The site on this anti-sigma factor, from unclassified Gammaproteobacteria, posed a mixed chemical problem: its helices offered nonpolar and aromatic side chains to be covered, alongside charged and polar groups that needed water or a partner.

Target sequence: MADKRKKIKERRGQTSKLIDHMLVERHQLLALLLQTSSIKAEKPSDTDLDLLNEFCQVLVDYIAAGHFGLYERIVKKKERRKSVAGTAVQVYPEIDETTQIALSFNEKYDPDNAATDLSQLHEDLSGLGVALTTRIEMEDQLIQQLFDASASVRA

Starting minibinder, 69 residues: SKFLLELFKERIEELQQEYSELESQPDSDEEQIIKEIIKPEIEILEKIYSILEKREEREEKKKKEKEEQ

All structures and binding outcomes here were computed rather than measured. Each mutant was made from the parent, the best design up to that point. Initially, the binder's first helix lay against target F68, E72 and V75, while its second ran from target Y92 past H67 and L103 to D112.

## Mutant 1: E41Y and R55M

With E41Y and R55M, both in the second helix, the design was expected to be a much weaker binder. Binder E41 had hydrogen-bonded to target H67 and Y92; tyrosine instead packed against target H67, E72 and V75. Methionine lost the arginine's salt bridge to target D61, and the pose shifted. Either polar loss could have mattered.

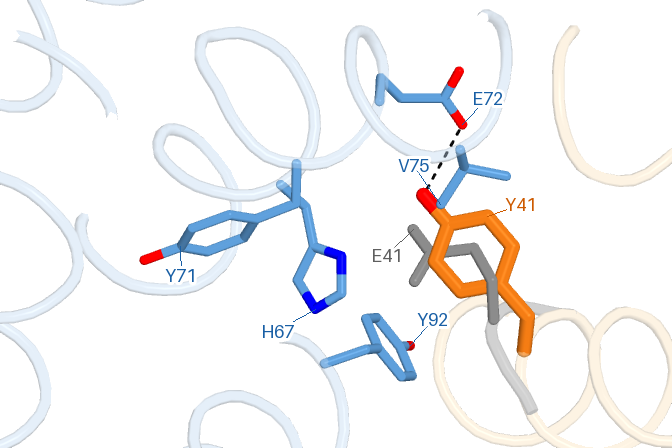
E41Y is shown with target H67, E72, V75 and Y92 (old side chain gray, new orange, target residues blue). Only one of the repeated predictions is pictured each time, with dashes for its possible hydrogen bonds; the text counts only contacts that most of the models share.

## Mutant 2: K47R and R58V

K47R with R58V left expected binding about the same, and neither was kept. Arginine preserved the lysine's contacts with target Q100 and L103 and added a salt bridge to target E107. Valine gave up salt bridges to target D110 and D112, so gain and loss may have cancelled.

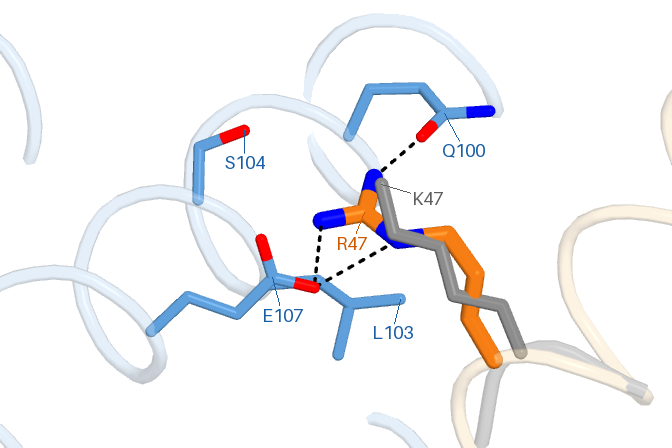
K47R is shown with target Q100, L103 and E107.

## Mutant 3: I34E and R58H

The pair I34E and R58H was expected to make a far weaker binder. Binder I34 had only grazed target R80, and neither new residue held a steady contact. Beyond losing the bridges of R58, the binder lost packing at I37, I44 and I48, suggesting a loosening along the second helix.

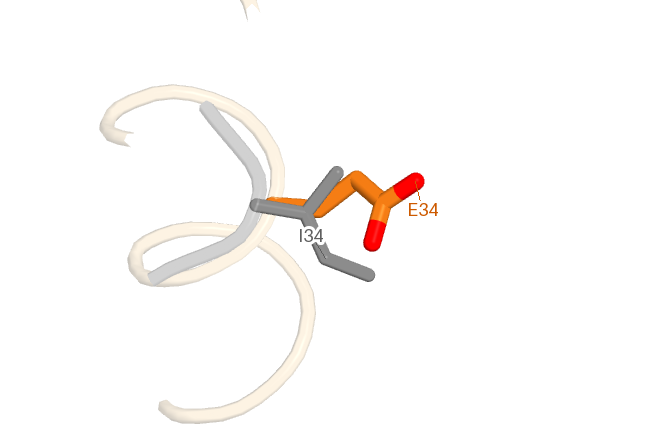
I34E is shown with the old binder overlaid on the new pose and no target residue near enough to draw.

## Mutant 4: I51W and R58Y

I51W and R58Y together were expected to give a much weaker binder. Binder I51 had rested on target V60, where tryptophan may have been too bulky, and tyrosine removed a positive charge facing target D110 and D112. The complex could not be modelled reliably, so these explanations remained guesses.

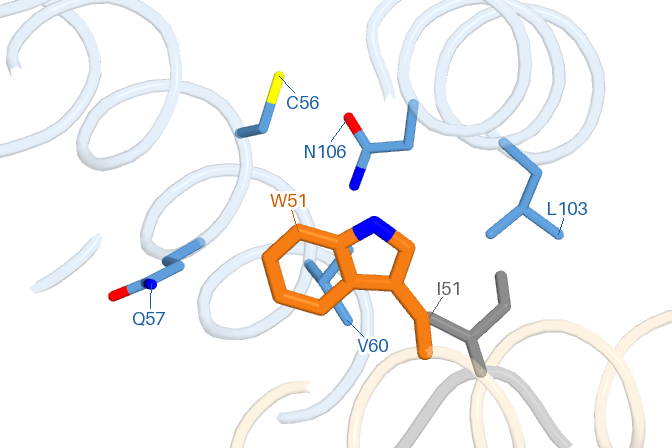
I51W is shown with target V60, L103 and N106.

## Mutant 5: E30D and R55E

The mutant carrying E30D and R55E was expected to be a far weaker binder. Binder position 30 only brushed the target before and after. At binder position 55, a salt bridge became a like-charge pairing with target D61, and that repulsion plausibly contributed to the accompanying shift in pose.

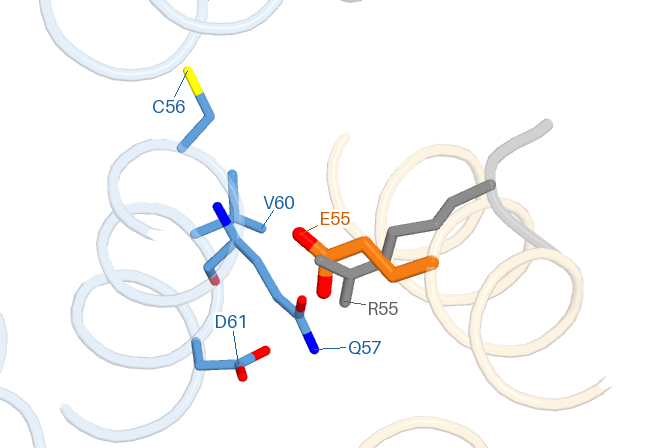
R55E is shown with target Q57, V60 and D61.

## Mutant 6: E41Y and R55G

Combining E41Y with R55G was expected to yield a much weaker binder. Tyrosine hydrogen-bonded to target H67 and E72, but both it and binder I37 lost touch with target Y92. Glycine removed the bridge to target D61 and, being flexible, may also have destabilized the helix.

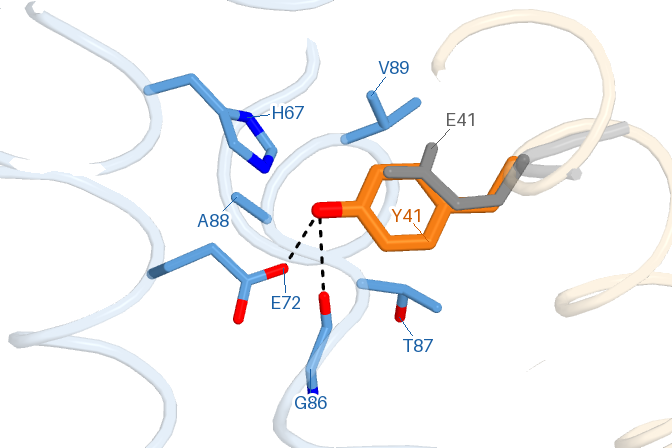
E41Y is shown near target H67, E72 and G86, with the old binder overlaid on the new pose.

## Mutant 7: I37T and L45Y

After I37T and L45Y, a far weaker binder was expected. The smaller, more polar threonine no longer packed against target Y92. Tyrosine stayed on target H67 and added a hydrogen bond to target E72, but binder E41 lost both its hydrogen-bond partners, apparently a poor exchange.

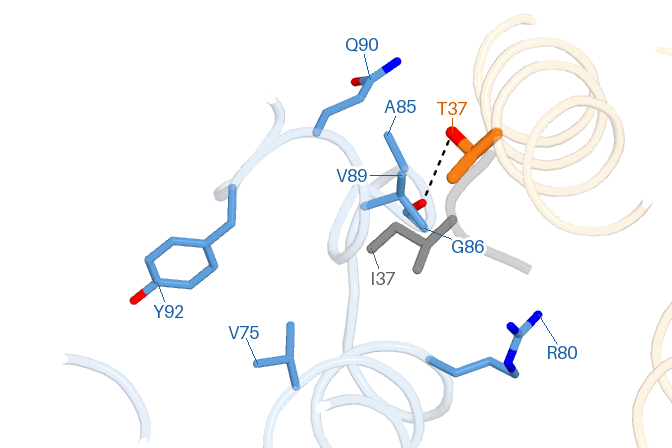
I37T is shown with target V75, V89 and Y92.

## Mutant 8: I37L and I48T

I37L plus I48T was expected to produce a much weaker binder. Leucine still reached target Y92, although binder E41 lost its hydrogen bond there. Binder I48 had nestled against target A64 and L103, whereas threonine made only glancing contact, probably being too small and polar for that patch.

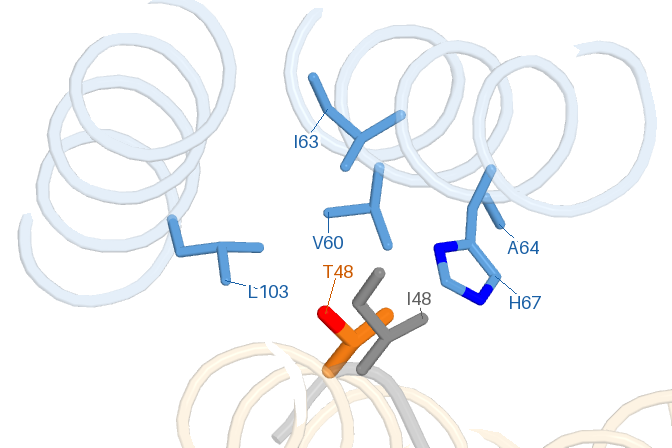
I48T is shown with target V60, A64 and L103.

## Mutant 9: E30D and E59Q

With E30D and E59Q, expected binding was essentially unchanged, and the parent stayed. Neither new side chain engaged the target steadily. Tolerance of E30D here pointed to R55E as the likelier cause of the decline in mutant 5.

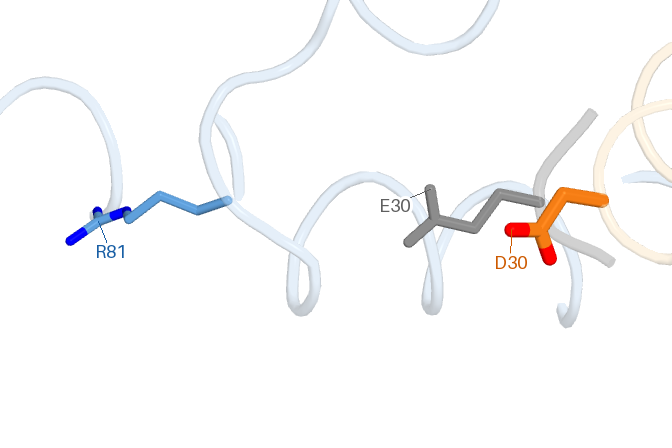
E30D is shown with target R81.

## Mutant 10: E14D and K47R

E14D with K47R was expected to give a stronger binder, and this mutant became the parent. Binder position 14, in the first helix, had no steady contact before or after. Arginine again bridged to target E107, this time with binder R58 intact, and binder I37 gained packing on target V89. The added charge pair was a plausible cause, though a contribution from E14D could not be excluded.

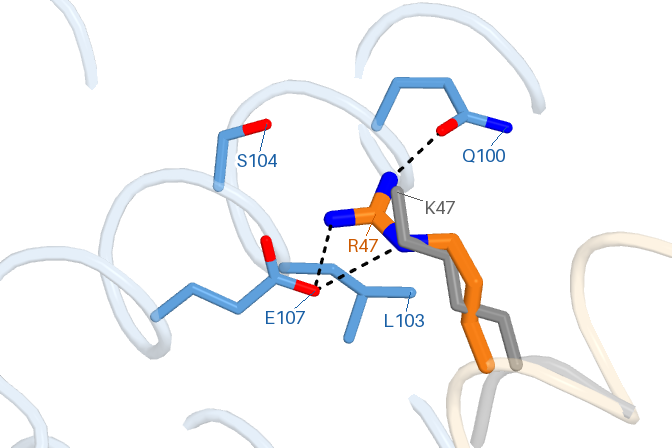
K47R is shown with target Q100, L103, S104 and E107.

## Mutant 11: I33L and R47Y

Introducing I33L and R47Y was expected to make a weaker binder. Leucine packed more closely on target V89. Tyrosine kept contact with target L103, but lost the hydrogen bond to target Q100 and replaced the salt bridge to target E107 with a hydrogen bond, probably an incomplete substitute.

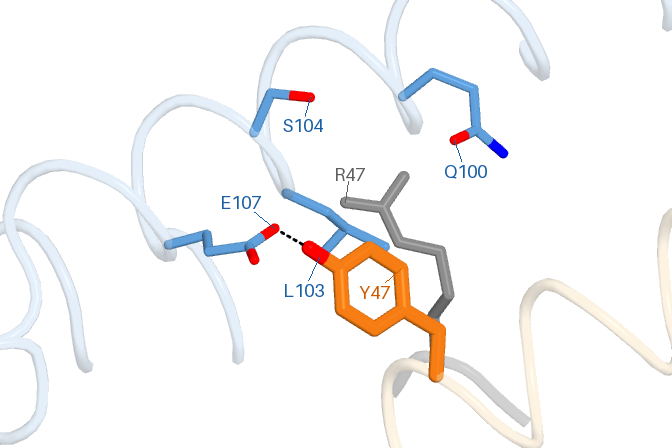
R47Y is shown with target Q100, L103 and E107.

## Mutant 12: R47I and K54E

The R47I and K54E mutant was expected to be a far weaker binder. Isoleucine retained packing on target L103 but none of the arginine's polar contacts. Binder K54 had skimmed target D112, so reversing its charge near that acid may have added a penalty.

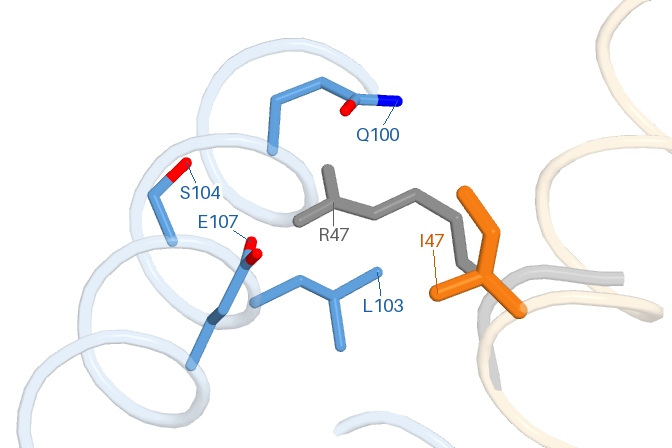
R47I is shown with target Q100, L103 and E107.

## Mutant 13: F8L and I48T

From F8L and I48T, one in each helix, a much weaker binder was expected. Both original residues had packed against target A64. Leucine held only target F68, threonine scarcely met the surface, and the pose moved. Covering a residue as small as alanine seemingly required nonpolar bulk from the binder.

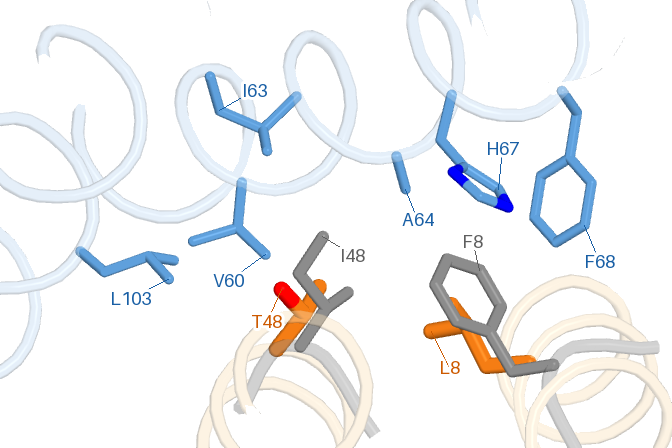
I48T and F8L are shown with target A64, F68 and L103.

## Mutant 14: R47L and R58Q

R47L and R58Q were expected to leave a far weaker binder. Leucine contacted only target L103, and glutamine merely grazed target D112. The arginines' bridges to target E107, D110 and D112 all vanished, consistent with this acidic stretch preferring positive partners.

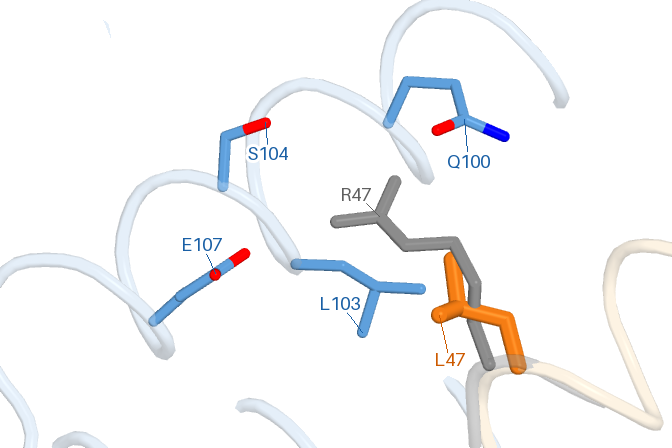
R47L is shown with target Q100, L103 and E107.

## Mutant 15: L4M and P40T

With L4M and P40T, the design was expected to be a stronger binder, and both were carried forward. Binder position 4 still made no steady contact. Threonine packed against target Y92 and D96, which proline had hardly reached, and restored a backbone NH within the second helix. That made P40T the likelier contributor, although it was not tested alone.

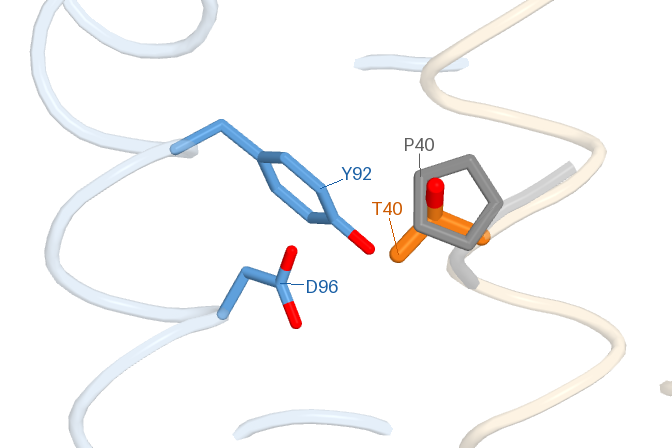
P40T is shown with target Y92 and D96.

## Mutant 16: L52Y and R55W

L52Y with R55W was expected to bind about as well as the parent, which was retained. Tryptophan lost the bridge to target D61 but lay against target Q57 and V60. Where leucine had made little contact, tyrosine packed on target V60 and A64 and hydrogen-bonded to target D61. Together with new bridges from binder K54 to target D110 and D112, this may have compensated.

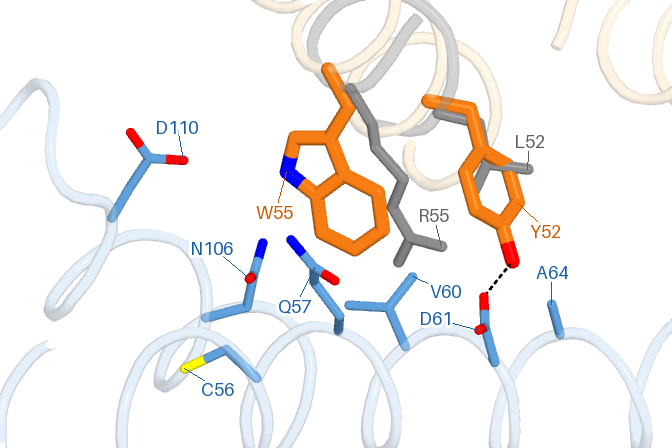
R55W and L52Y are shown with target Q57, V60, D61 and A64.

## Mutant 17: I48L and E60L

I48L and E60L made no clear difference to expected binding and were not kept. Binder position 60 stayed off the interface. Unlike threonine, leucine at binder position 48 preserved packing on target A64 and L103 and also reached target I63, suggesting that size and hydrophobicity mattered more than branching.

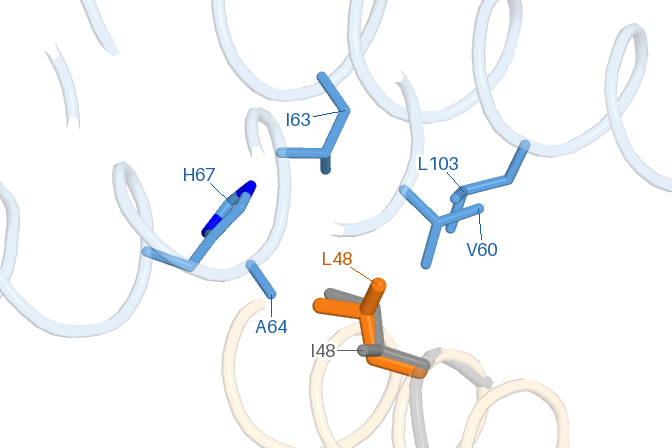
I48L is shown with target I63, A64 and L103.

## Mutant 18: R47S and I51W

R47S combined with I51W was expected to be a much weaker binder. Serine kept a hydrogen bond to target Q100 but lost target L103, S104 and E107. Tryptophan spread over target V60, L103 and N106, yet distant binder L15 and I37 lost their packing, perhaps because its bulk disturbed the fit.

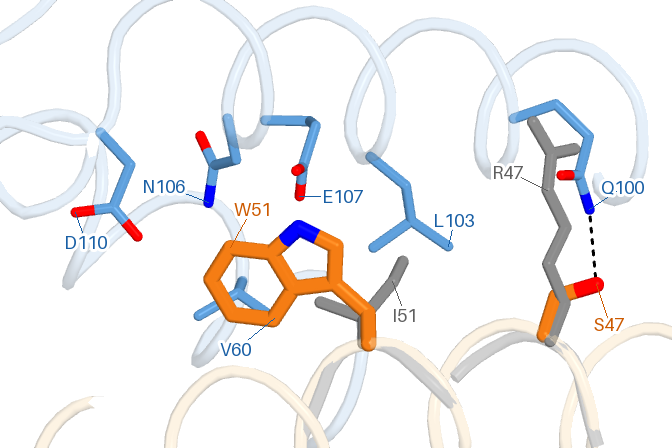
I51W and R47S are shown near target V60, Q100, L103 and E107, with the old binder overlaid on the new pose.

## What the predictions favored

The best design was mutant 15, carrying L4M, E14D, P40T and K47R. It was expected to be a far stronger binder than the starting design, and its interface was modelled with confidence.

Final sequence: SKFMLELFKERIEDLQQEYSELESQPDSDEEQIIKEIIKTEIEILERIYSILEKREEREEKKKKEKEEQ

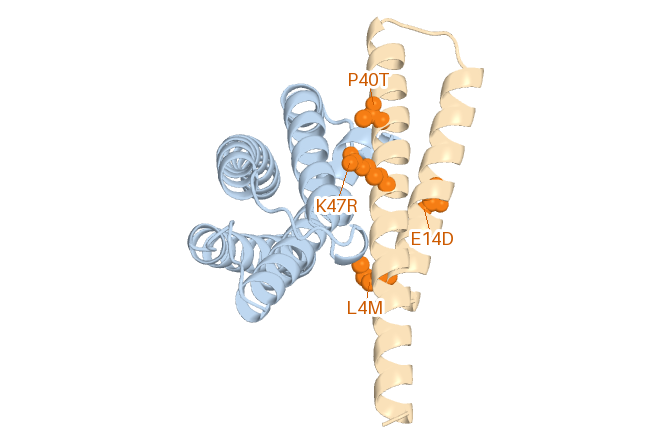
The final complex is shown with the target pale blue, the binder pale orange and the changed side chains as orange spheres.

The predictions favored a nonpolar core: isoleucine or leucine at binder position 48 against target A64 and L103, binder F8 against target A64 and F68, and binder I37 and I51 against target Y92 and V60, respectively. Binder L7, L15, I38 and I44 added packing, and binder R11 and E18 bridged to target E72 and R80, but these were never varied.

Around that core, they favored matched polar groups: binder E41 hydrogen-bonding to target H67 and Y92, with binder T40 packed alongside, and arginines at binder positions 47, 55 and 58 facing target E107, D61 and the D110/D112 pair. Losing binder R55 or R58 was tolerated only when new polar contacts formed nearby.

Since changes came in pairs, the warnings remained inferences. The predictions argued against threonine at binder positions 37 and 48, tyrosine at 41, tryptophan at 51, an uncharged residue at 47, and an acid facing target D61.